The starting design is a 125-residue nanobody that sits across loops and a helix of its target, a 2Fe-2S ferredoxin-type domain-containing protein from a Planctomycetota bacterium. Every structure and outcome described here is a prediction, not an experimental result.

Target sequence: MSKITVISATETKVAEGNGSLLEVCYDHDLPIPFGCQSGKCGICTVKVVDGKLAETSRSEAAILEAFDCGEGVRLACQAHVAGDVVLEPING

Starting nanobody, numbered sequentially rather than by an antibody scheme: QVQLQESGGGLVQAGGSLRLSCAASGRTYSLAGMGWFRQAPGKEREFVATIVWIGSRTYYTDSVKGRFTISRDNAKNTVYLQMNSLKPDDTAVYYCAALRSLLVDLRNEKNYAYWGQGTQVTVSS

This is the structural model for those sequences.
């Protein structure tokens, strides 16, 4: 189990979890917005403030690079937990 | 099905400002971005600005950079176009458009799946 901290525009919320970040967020009501959940809309974009998520897949990395999202940016719906992490949603 | 509704158009003197709004309704959960195109009489419709959800990135045509700002209300499915320092050349029907999924050529209107009915902006000298 890893400690996941989410700093949104309105609150900071902490949960413990592993595996799919999407599932952890739903299970613990973490304040990250989701839409398509398939990596095609981008609303779930987060900045990794501290710690790391599991290695970015080729498809996720390609779309983030195509839009120049910068280092430390991930699609939460495509990410997996790989230790303690602090995240900041870009869309809310 | 997604429906787009523009508002905020009107008549304004050169140098003035207007704010356009575009509200999206229906099956909006998979939209990837929203933007604005405009069409002046006798001209082809042209790209103005788009905001995409990924990274909250914004894109503008050169003639509006520094004068227009596109933004999104995080709590709503609504996108705004703040138009400052308006010129007579900005006179056009402004159309809201939405992307069903992320595409790299945001200037090509054929990549936008949904369109509003348009709102008239008239800038008088």
């Amino acid at each position: 189990m890893s400690k996941i901290t989410v700093i949104s525009a309105t609150e900071t919320k902490v949960a413990e979890g592993n595996g799919s970040l999407l599932e952890v967020c739903y299970d613990h009501d973490l304040p990250i917005p989701f839409g398509c959940q398939s990596g095609k809309c981008g609303i779930c974009t987060v900045k990794v403030v501290d710690g790391k998520l599991a290695e970015t897949s080729r498809s996720e990395a390609a779309i983030l690079e195509a839009f120049d999202c910068g280092e430390g940016v991930r699609l939460a719906c495509q990410a997996h937990v790989a230790g303690d992490v602090v995240l900041e949603p870009i869309n809310g | 099905q997604v429906q787009l509704q523009e508002s905020g158009g009107g008549l304004v003197q050169a140098g003035g400002s207007l704010r356009l709004s575009c509200a999206a309704s229906g099956r909006t959960y998979s939209l990837a971005g929203m933007g604005w195109f405009r069409q002046a009489p006798g001209k082809e419709r042209e790209f103005v600005a788009t905001i995409v959800w990924i990274g909250s990135r914004t894109y503008y045509t050169d003639s509006v950079k520094g004068r227009f700002t596109i933004s999104r209300d995080n709590a709503k499915n609504t996108v705004y176009l703040q138009m400052n320092s308006l010129k007579p050349d900005d006179t056009a029907v402004y159309y809201c458009a939405a992307l069903r999924s992320l595409l790299v050529d945001l200037r090509n209107e054929k990549n936008y799946a949904y369109w509003g009915q348009g709102t008239q902006v008239t800038v008088s000298s």

Most of the contact comes from CDR2. Its Ile54 lies among the target's Gly42, Ile63, Leu64, Phe67, Cys69 and Leu75. On one side, Trp53 covers target Gly42 and Ile43 and makes a backbone hydrogen bond to Asn91; on the other, the backbone of Gly55 bonds to target Thr45. The binder's Val52, Arg57 and Tyr59 gather around Phe67 on the target helix. From CDR3, Leu102 bridges that helix and the target loop bearing Lys40 and Cys41. Ala32 of CDR1 also meets Cys41, and framework Asn74 rests on Asn91.

Round 1 tries G55V in CDR2. The thing to know about this change is that it greatly weakens the predicted interaction. Glycine brings its backbone up to Thr45 on a target strand, whereas the valine variant cannot be placed reliably on the target. A branched side chain may obstruct so close an approach. The starting design remains the reference, the best design so far.

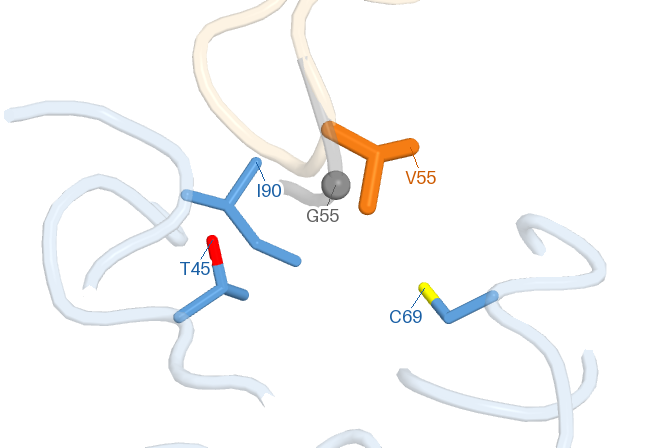
G55V beside target Thr45, Cys69 and Ile90, with the old residue in gray, the new one in orange and the target's residues in blue. The close-ups each come from a single predicted structure, whose polar contacts are dashed; the text counts only contacts that most of the models share.

Round 2 makes W53L in CDR2, and the prediction is a far worse binder. Tryptophan spreads over the target loop at Gly42 and Ile43; with leucine, no dependable binding arrangement emerges. The smaller side chain probably cannot cover the same surface.

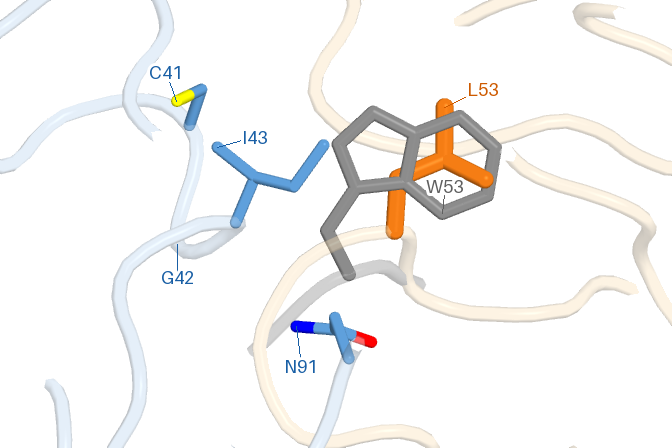
W53L laid onto the earlier design's pose, with target Cys41, Gly42, Ile43 and Asn91.

In round 3, W53F appears to compromise modelled binding severely. Phenylalanine keeps an aromatic ring, yet the nanobody again finds no convincing position. Taken with leucine, this suggests that the target loop calls for the full breadth of the indole.

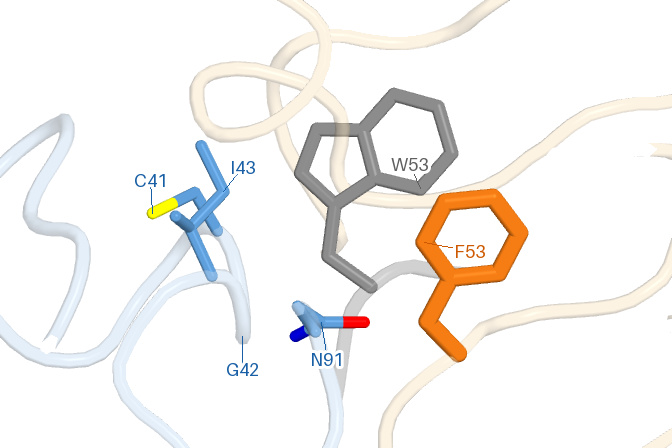
W53F with target Cys41, Gly42, Ile43 and Asn91.

Round 4 brings L103V to CDR3. Next to the reference, this variant is predicted to bind better. Both leucine and valine only graze target Phe67, so the contacts do not explain the gain. L103V is carried forward in the new reference.

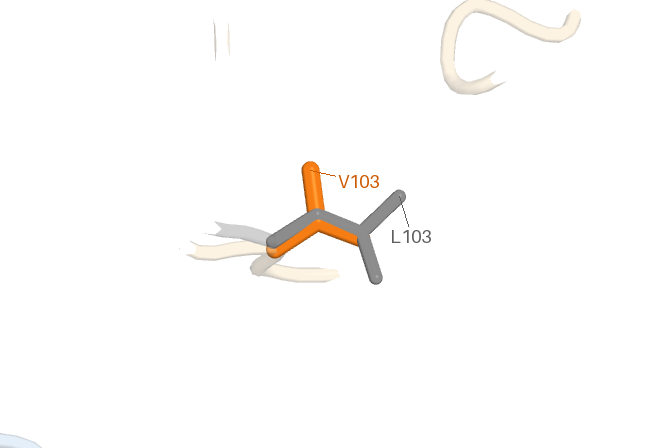
L103V, with no target residue near enough to be drawn.

The change in round 5 is L102Y, which weakens the computed interaction and is dropped. Leucine lies against target Lys40, Cys41, Ile63 and Phe67, its backbone hydrogen-bonded to that of Lys40. Tyrosine gains a bond to the backbone of target Gly39 but gives up the Lys40 bond and the Cys41 contact. In CDR2, Trp53 picks up Cys41, while Ile54 loses target Gly42 and Cys69. The larger ring seems to unsettle its surroundings.

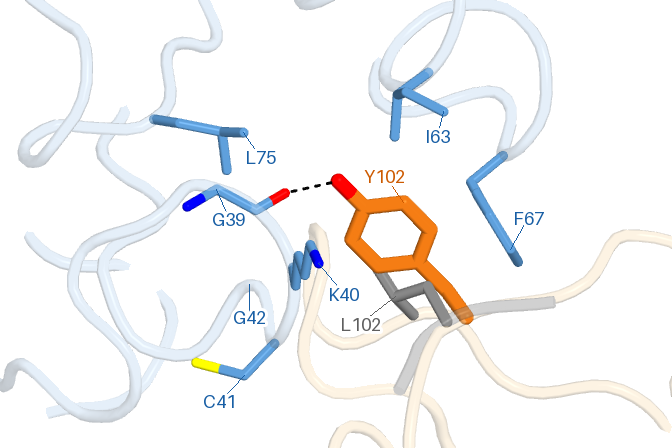
L102Y among target Gly39, Lys40, Cys41, Ile63 and Phe67.

Round 6 tests Y59F in CDR2, by prediction probably a neutral change. In the reference, Tyr59 rests on target Phe67 and hydrogen-bonds to its backbone. Phenylalanine keeps only the packing, which suggests that the hydroxyl adds little, as is common when water can serve as a partner instead. The reference keeps tyrosine.

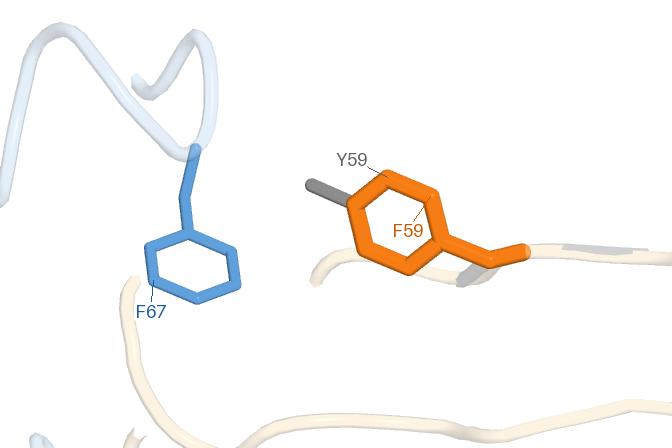
Y59F beside target Phe67.

In round 7, Y29R/S30G/S101E appears to boost predicted binding. In CDR1, Tyr29 only skims target Gly35 and Cys36, whereas arginine settles against Gly35. Gly30, like the serine before it, stays at the fringe near target Cys41, and position 101 of CDR3 remains in light contact with target Lys40. A closer fit along the target loop is plausible, but no single change can be credited. All three join the reference.

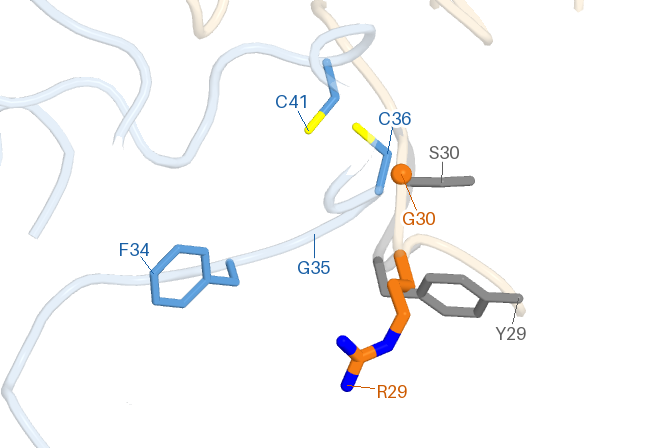
Y29R/S30G with target Phe34, Gly35, Cys36 and Cys41.

Round 8 places L106F in CDR3, and the variant is expected to bind about as well as the reference. The ring makes real contact with target Phe67, which leucine hardly reaches, but the binder's Arg57 loses its own packing there. One contact may simply replace another, and the change is not kept.

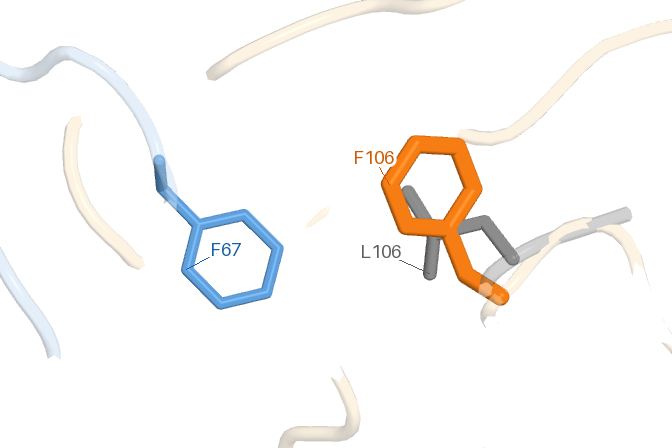
L106F beside target Phe67.

Round 9 tries L102D, whose effect is to weaken the modelled interaction greatly. Aspartate forms a salt bridge with target Lys40, and the binder's Glu101 gains contact with target Cys36 and Lys40. Gone, however, are leucine's backbone bond and its packing against target Cys41, Ile63 and Phe67. An ion pair is probably poor compensation for placing a charge beside this nonpolar patch. Leu102 stays.

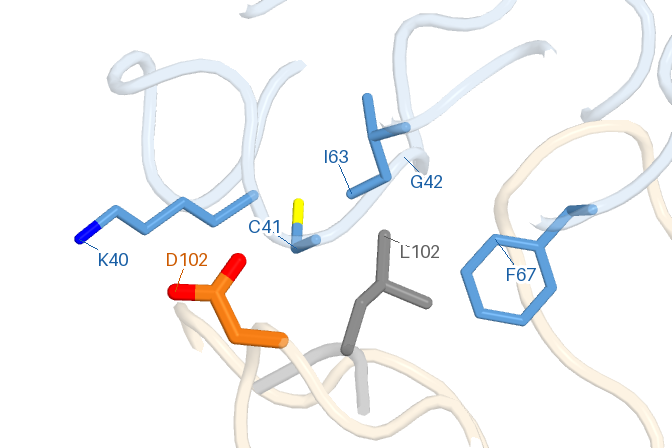
L102D among target Lys40, Cys41, Gly42, Ile63 and Phe67.

Round 10 makes I54L, giving what is computed to be a far worse binder. Leucine retains most of isoleucine's partners but loses Leu64 on the target helix. The binder's Arg57 also stops packing against Phe67, although its Arg72 gains a hydrogen bond to target Asn91. Since the two side chains are isomers, the pocket seems to discriminate by where they branch. Ile54 stays.

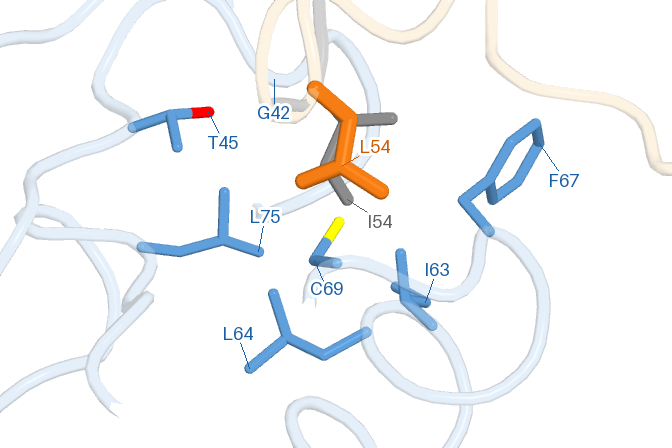
I54L among target Gly42, Ile63, Leu64, Phe67, Cys69 and Leu75.

In round 11, Y59H appears to compromise predicted binding and is set aside. Histidine loses tyrosine's hydrogen bond and scarcely reaches target Phe67. Because phenylalanine lacks the same bond without evident cost, the likelier cause is the loss of packing by the smaller, more polar ring.

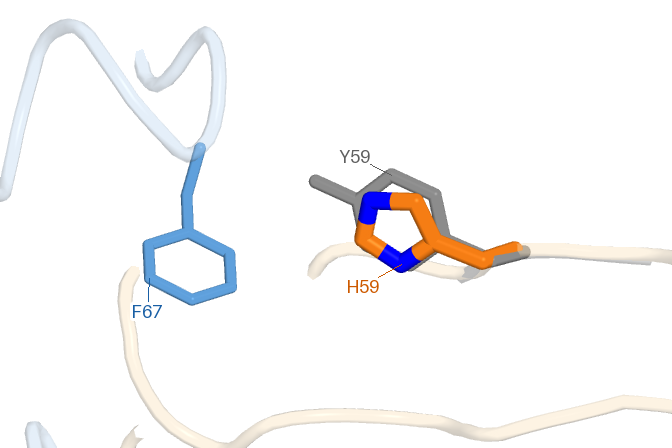
Y59H beside target Phe67.

Round 12 introduces L31R in CDR1. Compared with the reference, the variant is predicted to bind far worse, and it is discarded. Leucine brushes target Cys41, and arginine brushes Cys41 and Ile43, so direct contacts explain little. The binder's Arg29 loses its hold on target Gly35, but that need not be the cause.

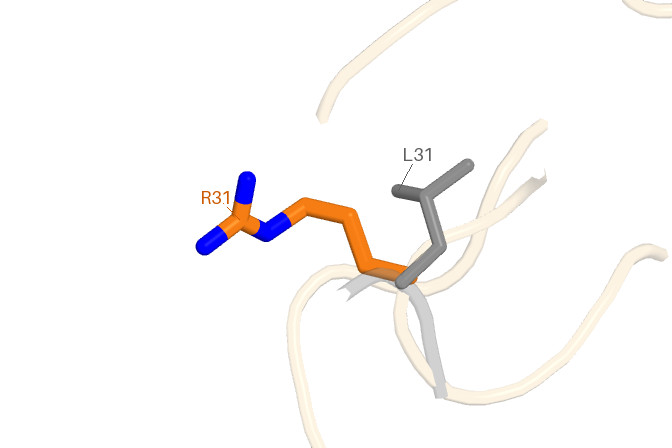
L31R, with no target residue near enough to be drawn.

Round 13 combines I54V/S56Y/L102F, a set that greatly weakens the computed interaction. Of isoleucine's partners, Val54 keeps only target Phe67. Phe102 preserves the backbone bond to target Lys40 but loses Cys41, while Tyr56 leans on target Ile90, which serine hardly touches. An underfilled pocket around position 54 is a reasonable suspect, though the changes are not tested apart. None is kept.

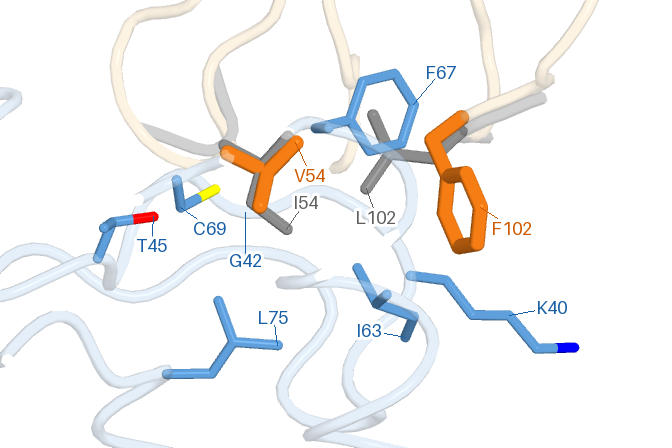
I54V/L102F with target Lys40, Gly42, Ile63, Phe67, Cys69 and Leu75.

Round 14 tests A32V/G55N/E101Y, by prediction a far worse binder. In the reference, Ala32 meets target Cys41, Gly55 bonds to target Thr45 and Glu101 grazes target Lys40; the variant has no trustworthy placement to compare. The result echoes G55V, but any of the three changes could contribute, and all are dropped.

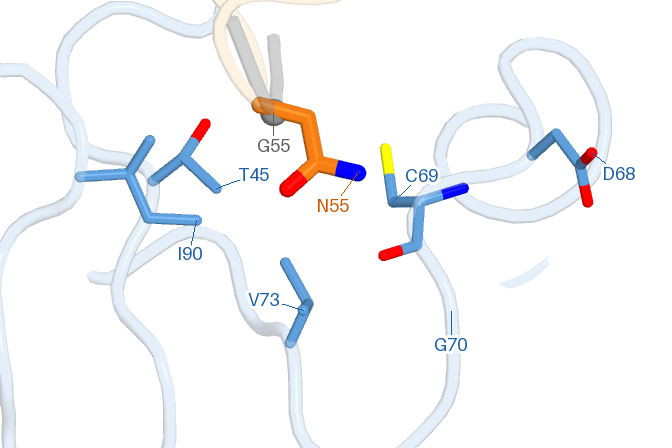
G55N laid onto the earlier design's pose, with target Thr45, Asp68, Cys69, Val73 and Ile90.

In round 15, L31E/G55L/S56T appears to compromise modelled binding severely. Binder positions 31 and 56 remain peripheral. Leu55 trades glycine's hydrogen bond for packing against target Thr45, Cys69, Val73 and Ile90, and the binder's Arg72 and Glu101 also gain contacts. Its Ile54, however, parts from target Ile63, Leu64 and Leu75. Bulk at position 55 may lever its neighbour out of the pocket, though this round cannot isolate that effect. The reference stands.

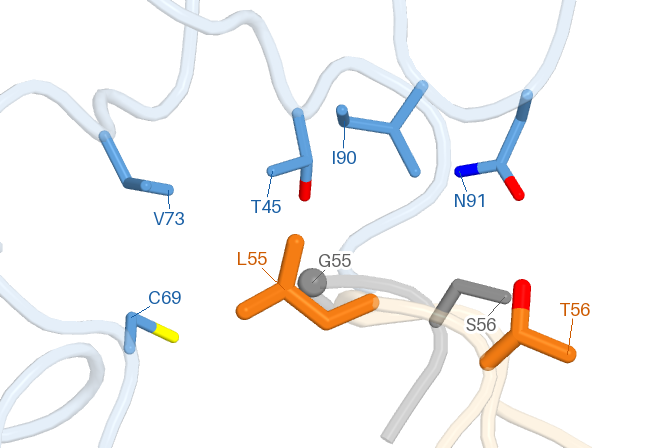
G55L/S56T with target Thr45, Cys69, Val73, Ile90 and Asn91.

Round 16 makes G30Y/A32G/R57D. Next to the reference, the variant is expected to bind far worse, and it is not kept. It removes the alanine methyl that meets target Cys41, enlarges a glycine near the same loop, and puts an acid in place of the arginine that engages target Phe67 and Cys69. With no reliable complex to inspect, the loss cannot be apportioned.

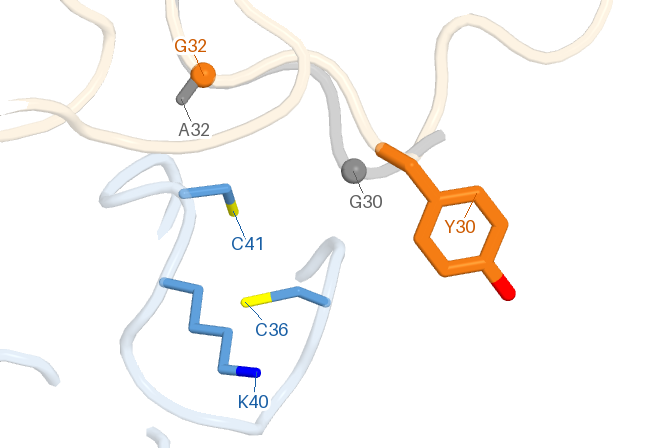
G30Y/A32G laid onto the earlier design's pose, with target Cys36, Lys40 and Cys41.

Round 17 tries G55T, which greatly weakens the predicted interaction. Threonine touches target Cys69 but loses glycine's bond to Thr45. The binder's Ile54 takes up a backbone bond to Thr45, and its Ser56 bonds to Asn91, yet its Arg29, Val52 and Ile54 lose target Gly35, Phe67 and Ile63, respectively. As with the other replacements here, a side chain seems to prevent CDR2 from seating closely. Gly55 stays.

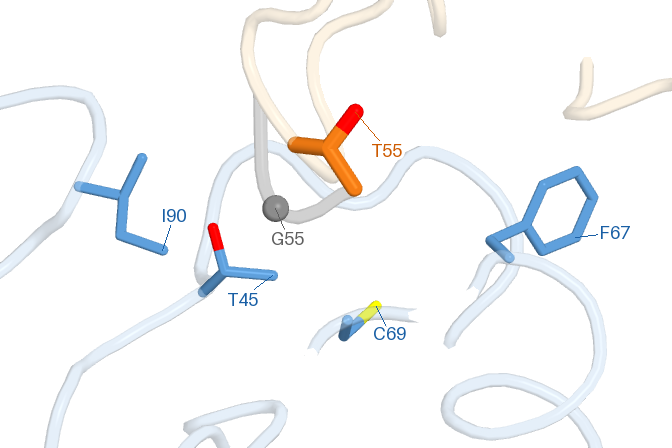
G55T with target Thr45, Phe67, Cys69 and Ile90.

Round 18 makes L31T, and the prediction is a better binder, which becomes the reference. Threonine, like leucine, only skims target Cys41, and it also grazes Ile43. Elsewhere the binder's Ser56 gains a hydrogen bond to target Asn91. Its Arg29 leaves target Gly35, as it does with L31R, so that contact cannot explain the opposite outcomes. A small, uncharged residue may help indirectly, through the shape of CDR1.

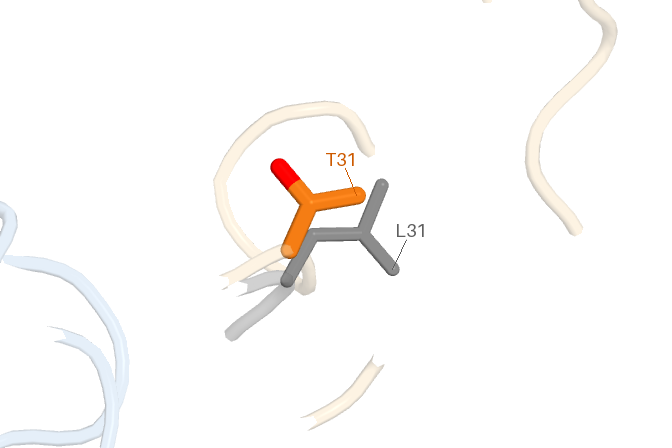
L31T, with no target residue near enough to be drawn.

The best design overall carries Y29R/S30G/L31T/S101E/L103V and is predicted to bind far better than the start. Its confidently modelled interface preserves the original core. Around it, the binder's Arg29 lies against target Pro33 and Ile43 and bonds to the backbone of Phe34, while its Arg57 forms a salt bridge with target Asp68.

Final sequence: QVQLQESGGGLVQAGGSLRLSCAASGRTRGTAGMGWFRQAPGKEREFVATIVWIGSRTYYTDSVKGRFTISRDNAKNTVYLQMNSLKPDDTAVYYCAALRELVVDLRNEKNYAYWGQGTQVTVSS

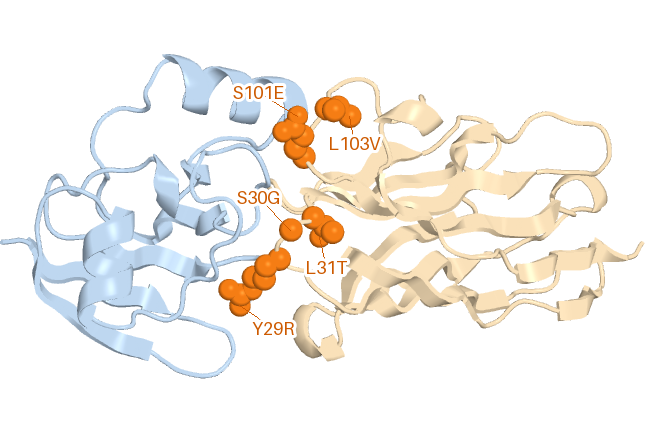
The whole final complex, with the target in pale blue, the binder in pale orange and the side chains that differ from the start as orange spheres.

Against this target, the predictions favor a closely shaped, largely nonpolar core. On the binder, that means a broad tryptophan at 53, isoleucine at 54 to fill the pocket beside the helix, glycine at 55 for a close backbone approach, and leucine at 102 to span loop and helix. Target Phe67 is best served by a six-membered aromatic ring at binder position 59, with or without a hydroxyl, alongside Val52 and Arg57.

The predicted gains lie at the binder's rim: threonine at 31, valine at 103, and Arg29, Gly30 and Glu101 as a set. The changes to avoid are a side chain at 55, a smaller residue at 53, altered branching at 54, histidine at 59, arginine at 31, and aspartate or tyrosine at 102. In these models, a new hydrogen bond or salt bridge does not make up for disturbed packing in the core.